Scientist: The target is a nucleotidyltransferase family protein from Flavobacterium sp., possibly just one domain of it, and the binder is a nanobody.

Target sequence: MIFDNKKIKENLIALCIKHNVKFLFAFGSVIRDDFDENNSDIDLIVDINIENPIEKGEHLMQFWSELEQLFHKKVDLLSSNSIKNPILKQEIENSKKLIYAA

Starting nanobody: EVQLVESGGGLVQPGGSLRLSCAASGRTVSGDVLGWFRQAPGQEREFVALINASGRRADYSDSAKGRFTISRDNAKNTVYLQMNSLKPEDTGVYFCAAYNPSYSNRIYWGQGTQVTVSS

Structure prediction before any mutation:
Amino acid sequence: MIFDNKKIKENLIALCIKHNVKFLFAFGSVIRDDFDENNSDIDLIVDINIENPIEKGEHLMQFWSELEQLFHKKVDLLSSNSIKNPILKQEIENSKKLIYAA
Amino acid sequence: EVQLVESGGGLVQPGGSLRLSCAASGRTVSGDVLGWFRQAPGQEREFVALINASGRRADYSDSAKGRFTISRDNAKNTVYLQMNSLKPEDTGVYFCAAYNPSYSNRIYWGQGTQVTVSS
């Protein structure tokens, strides 16, 4: 799994600290055997521990761009509170994998 | 470096629509995360919408979700904000933003375009 590479993991942790990330989860093909190194997007869910809306938006913007550069792949980044369907939310909760916690 | 110029603002009645454009020059922004922020009089700028480099994924503030759509056209070096169901609370100056750490550690901002929603 891409998150098990030591260099990538170290750089990812540094980005999470830089942007005050509380939780980062992966889901979708990146945590399954059908992940295509050349064509698959990386699906992530993030919770940034910042209350101020402009500051949170700036951190999200920077984190997203830096993640795409770290992985050299497209990243689909979801905010954890954006998922409102409770059945879908529970299915994601059951399948997601924790990558980082503060 | 990069220059960002917003356009498409104006006066609109509640419930109306506007489409903002932000043209980038000086370099391509096809690798940037792009966004829209807004600032009401006497208030801090606030996040409205972000879009990743490919344009496949967007994130919105709670106030924008369901009403606003961010998009980009990399061939035109331009990002857009389609604003529907506008409310007086949407009044403010709307700023385009660009970020790419390959070019700079700072977010680049446009000068803004005024949006006024009033009956």

Where does it sit?

Colleague: Along a target helix running from about P53 to Q69, and against the neighboring strand and loops around K74 to S79. Numbering is sequential along each chain, with no antibody scheme. All the structures and binding outcomes here are computed, and none is measured.

Scientist: Each mutation is made in the binder's best design so far, the reference. Does D59S, in CDR2, leave predicted binding better or worse?

Colleague: Neither; it looks about equal. The aspartate hydrogen-bonds to target S79, while serine only grazes S79 and L60. That bond seems to be worth little, and the starting design remains the reference.

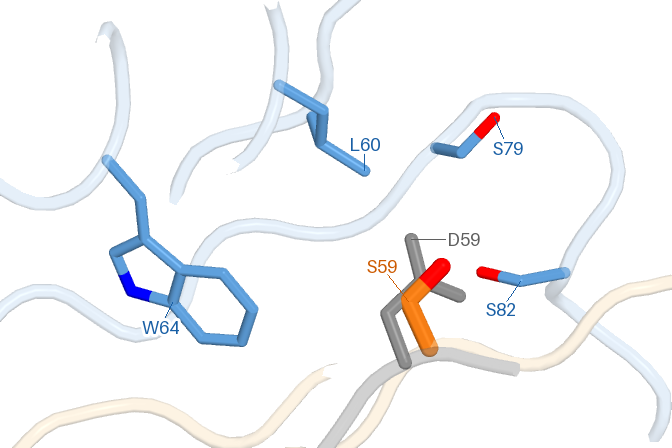
D59S near target L60, W64 and S79, with the old side chain in gray, the new one in orange and target residues in blue. Only one of the repeated predictions is pictured each time, with dashes for its possible hydrogen bonds; the text goes by what most predictions agree on, which may be fewer bonds.

Scientist: Is D59Y an upgrade?

Colleague: Yes, a large predicted upgrade. In place of the hydrogen bond to S79, tyrosine lies against target L60, W64 and S79. Its ring probably covers a hydrophobic patch that aspartate and serine are too short to use. This design becomes the reference.

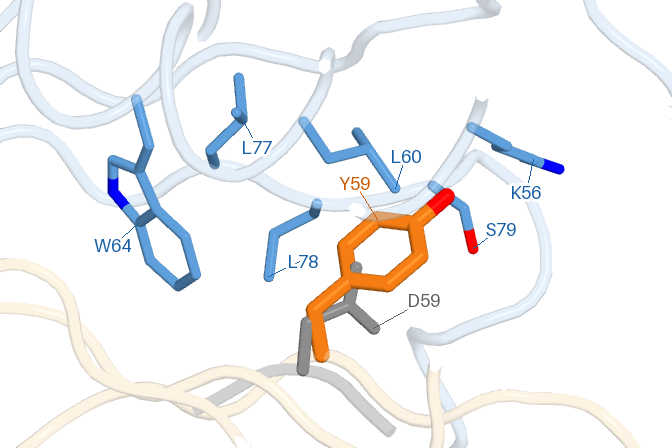
D59Y with target L60, W64, L77, L78 and S79.

Scientist: Is binding preserved with A98Y, in CDR3?

Colleague: No, it's predicted to be reduced. Both alanine and tyrosine only brush target M61, so the extra bulk adds no interface. The contacts don't explain the loss.

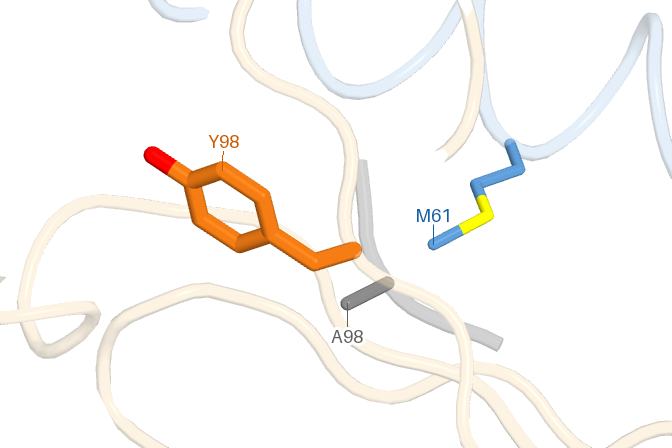
A98Y with target M61.

Scientist: Tell me whether N52W, in the binder's CDR2, does better or worse.

Colleague: Far worse, by prediction. The asparagine rests against target W64, whereas the tryptophan design cannot be placed on the target with confidence. There may be too little room for so large a ring, though no reliable structure shows that.

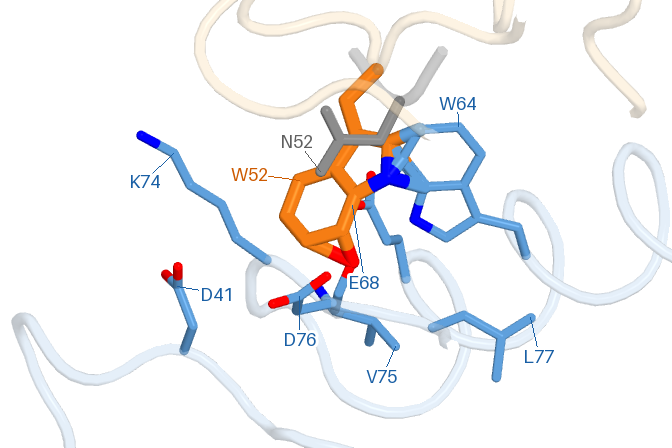
N52W with target W64, E68, K74, V75 and D76.

Scientist: Is Y59R an upgrade over the reference?

Colleague: No, it's a predicted sideways move. Arginine gives up tyrosine's contacts with target L60 and S79, but keeps W64, reaches L78 and hydrogen-bonds to the L77 backbone. Target I54 also trades binder F37 and R45 for E44. Since both long residues do well, reach toward W64 may matter more than aromaticity. Tyrosine stays.

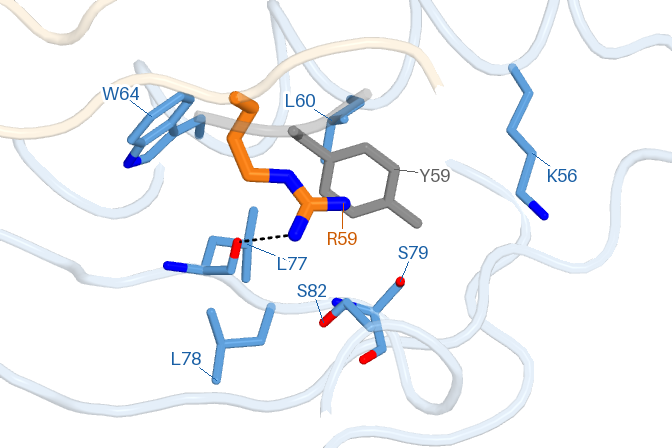
Y59R with target L60, W64, L77, L78 and S79.

Scientist: Does binding hold up with Y99R, in CDR3?

Colleague: No, it's predicted to fall sharply. The tyrosine lies along target M61, Q62, S65 and E66 and hydrogen-bonds to E66. With arginine, no dependable binding arrangement emerges. A flexible, charged chain is presumably a poor substitute for a flat ring against this helix.

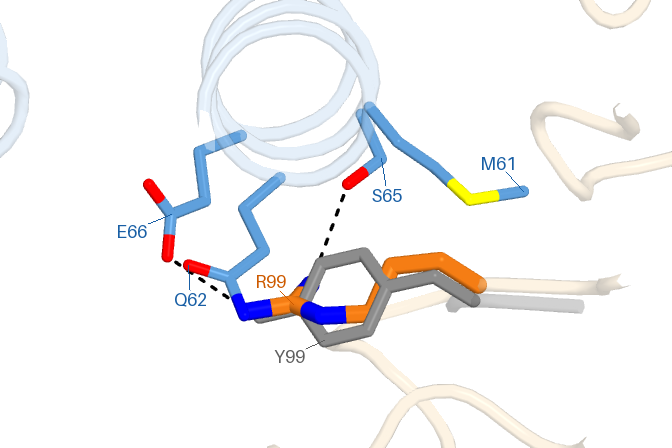
Y99R with target M61, Q62, S65 and E66.

Scientist: Is G35N, in CDR1, better or worse?

Colleague: Much worse in the predictions. The glycine only skims target M61, and with asparagine the binder's placement becomes uncertain. Having no side chain here may leave room for M61 or for the binder's own neighboring residues.

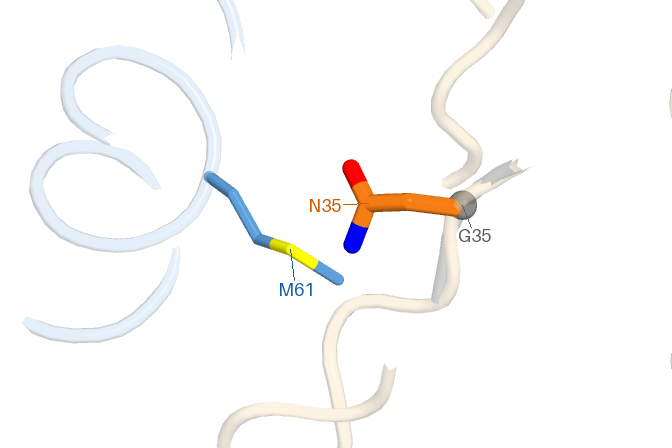
G35N near target M61, with the variant laid onto the earlier design's pose.

Scientist: Would N105T, in CDR3, be an upgrade?

Colleague: No, predicted binding is about level. Either residue makes only glancing contact with target Q62, so exchanging small polar groups at this edge probably changes little. The reference stands.

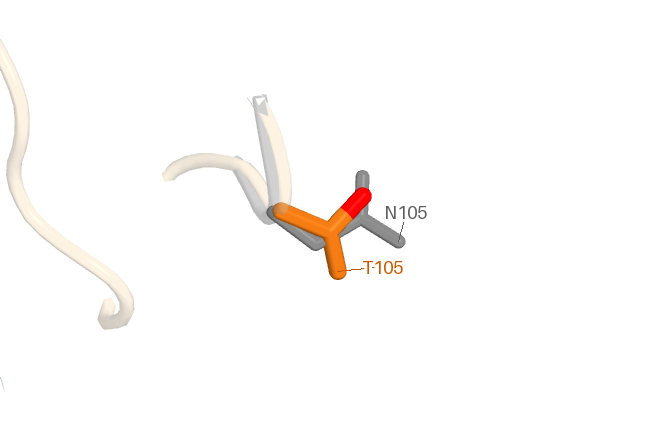
N105T, with no target residue close enough to be drawn.

Scientist: Is binding preserved with I107K, also in CDR3?

Colleague: No, it's expected to weaken. Isoleucine nestles against target E58, M61 and Q62. Lysine replaces that packing with a salt bridge to E58, while binder F37 loses target I54 and binder Y99 loses its packing against E66. An exposed charge pair apparently cannot repay the lost close fit.

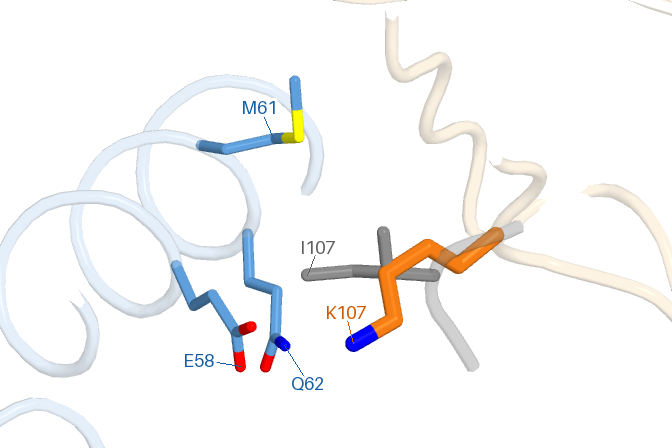
I107K with target E58, M61 and Q62.

Scientist: Does P101T, in the same loop, leave binding better or worse?

Colleague: Better, as modelled. Threonine keeps proline's contacts with target E66 and Q69 and adds a hydrogen bond from its backbone to S65. Proline has no backbone NH to donate, which may explain the gain. It comes even though binder Y99 lets go of E66 and binder I107 of Q62. The reference now carries D59Y/P101T.

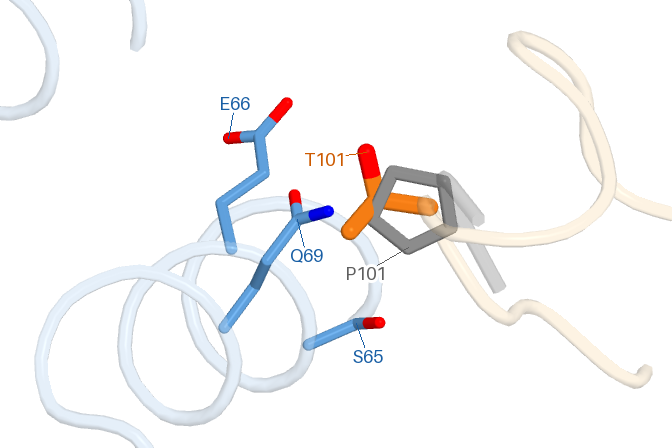
P101T with target S65, E66 and Q69.

Scientist: Is A53W, in CDR2, an upgrade on that?

Colleague: No, it's a predicted downgrade. Alanine is just within reach of target E68 and K74, while tryptophan hydrogen-bonds to E68 and leans on K74. Those added contacts don't account for the drop, though fitting the ring could strain the loop.

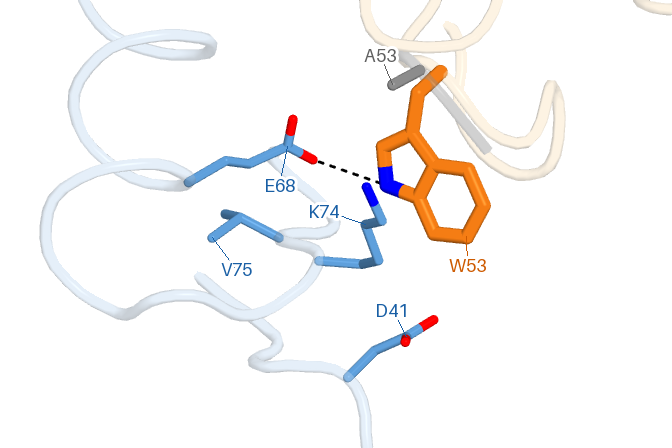
A53W with target D41, E68, K74 and V75.

Scientist: Does I51H, in CDR2, preserve binding?

Colleague: Yes, essentially, in the prediction. Histidine, like isoleucine, hardly meets target W64. Elsewhere, binder T101 settles against target S65, while binder F37 and R57 lose target E58 and W64 respectively. The shifts bring no clear gain, so isoleucine stays.

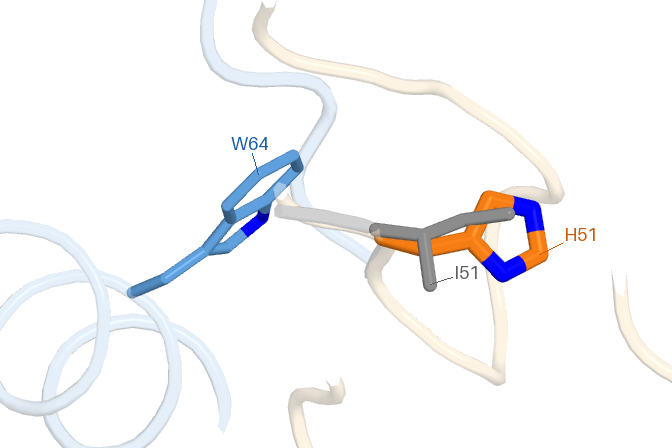
I51H with target W64.

Scientist: Tell me whether Y99T does better or worse than the reference.

Colleague: It's predicted to do worse. Tyrosine spans target M61, Q62 and S65, but threonine reaches only M61. Its binder neighbors pick up contacts: T101 hydrogen-bonds to S65, the N105 backbone does so to Q62, and I107 touches Q62 again. These apparently don't replace the ring's broad coverage.

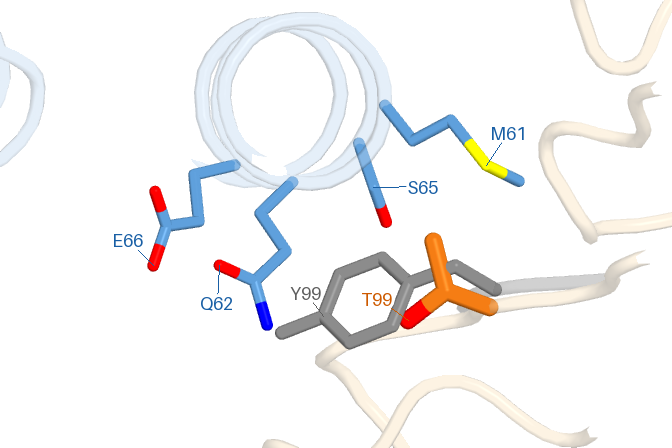
Y99T with target M61, Q62, S65 and E66.

Scientist: Is A58G, in CDR2, an upgrade?

Colleague: Yes, and the predicted gain is large. Alanine only grazes target W64, and glycine has no lasting contact at all. But binder Y59 gains a hydrogen bond to the target's V46 backbone, binder K65 gains one to target S79, and binder T101 rests against target S65. Binder F37 and R57 lose target E58 and W64 respectively. Glycine's backbone freedom may let this stretch seat itself better. The reference becomes A58G/D59Y/P101T.

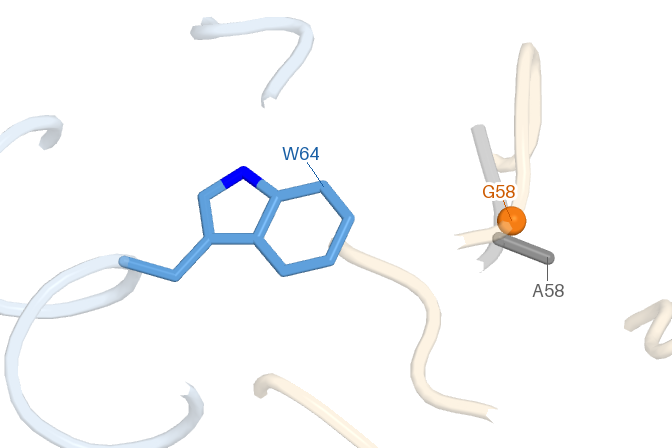
A58G with target W64.

Scientist: On this reference, is binding preserved with Y99R?

Colleague: No, the prediction is again far weaker. Arginine keeps tyrosine's contacts with target M61 and Q62 but misses S65, and binder T101 no longer lies against S65 or E66. This suggests that the ring both covers the helix and helps position its neighbor.

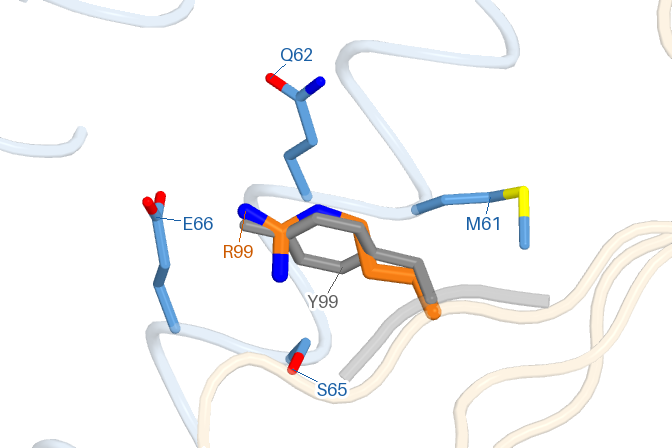
Y99R with target M61, Q62, S65 and E66.

Scientist: And is A53W better or worse here?

Colleague: Predicted binding is worse here too. Where alanine merely brushes target K74, tryptophan again presses against it and hydrogen-bonds to E68. The contacts leave the loss unexplained, but the smaller residue is favored in both backgrounds.

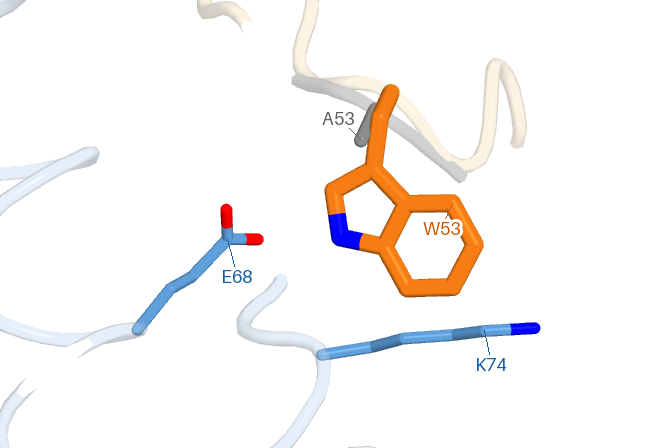
A53W with target E68 and K74.

Scientist: Is I51M an upgrade?

Colleague: No, it's computed to be about even. Methionine has the same faint contact with target W64 as isoleucine. With histidine also neutral, this side chain seems to contribute little to the interface, and the reference is unchanged.

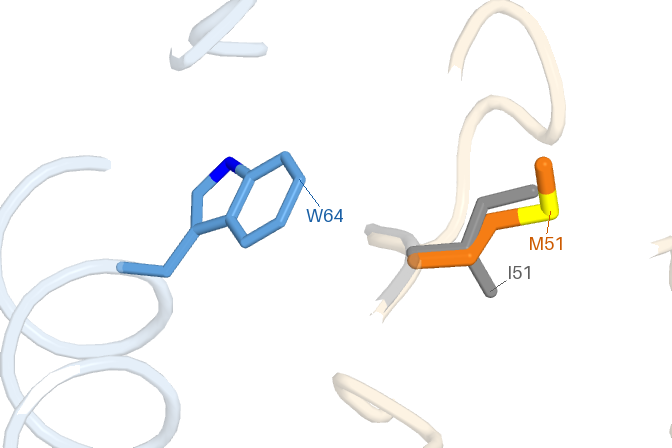
I51M with target W64.

Scientist: Which design is best overall?

Colleague: A58G/D59Y/P101T, which is predicted to bind far better than the start, with a confidently modelled interface.

Final nanobody: EVQLVESGGGLVQPGGSLRLSCAASGRTVSGDVLGWFRQAPGQEREFVALINASGRRGYYSDSAKGRFTISRDNAKNTVYLQMNSLKPEDTGVYFCAAYNTSYSNRIYWGQGTQVTVSS

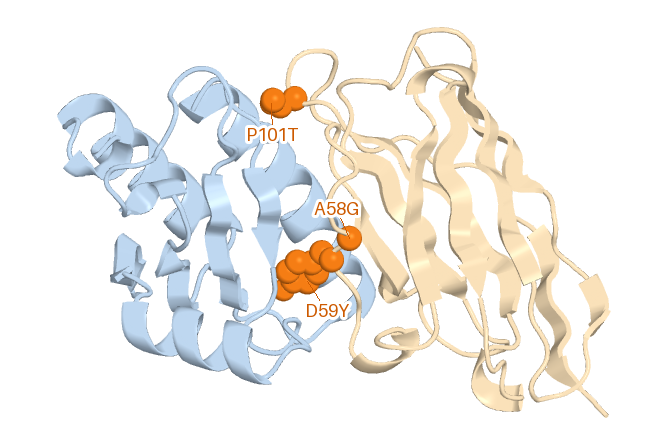
The whole final complex, with the target in pale blue, the binder in pale orange and the side chains that differ from the start as orange spheres.

Scientist: So what does this target want from a binder?

Colleague: The predictions favor broad coverage of its helix, especially L60, M61 and W64. Binder V33, L50, A97, Y99 and I107 gather around M61, while framework F37, F47 and W109 cover the end near target I54 to L60. Binder R56 forms salt bridges with target D41 and D76, and R57 with D76, though no mutation tests their worth.

At binder position 59, the predictions favor a long side chain that reaches target W64, either tyrosine or arginine in the background where they are compared. They prefer a flexible glycine at 58, tyrosine at 99, hydrophobic isoleucine at 107, and threonine, with its available backbone NH, over proline at 101. Positions 51 and 105 tolerate the substitutions tried.

They disfavor added bulk at binder G35, N52, A53 and A98, shrinking Y99, and putting a positive charge in place of the packing at 99 or 107. On this target, a new hydrogen bond or salt bridge is not enough by itself to improve predicted binding.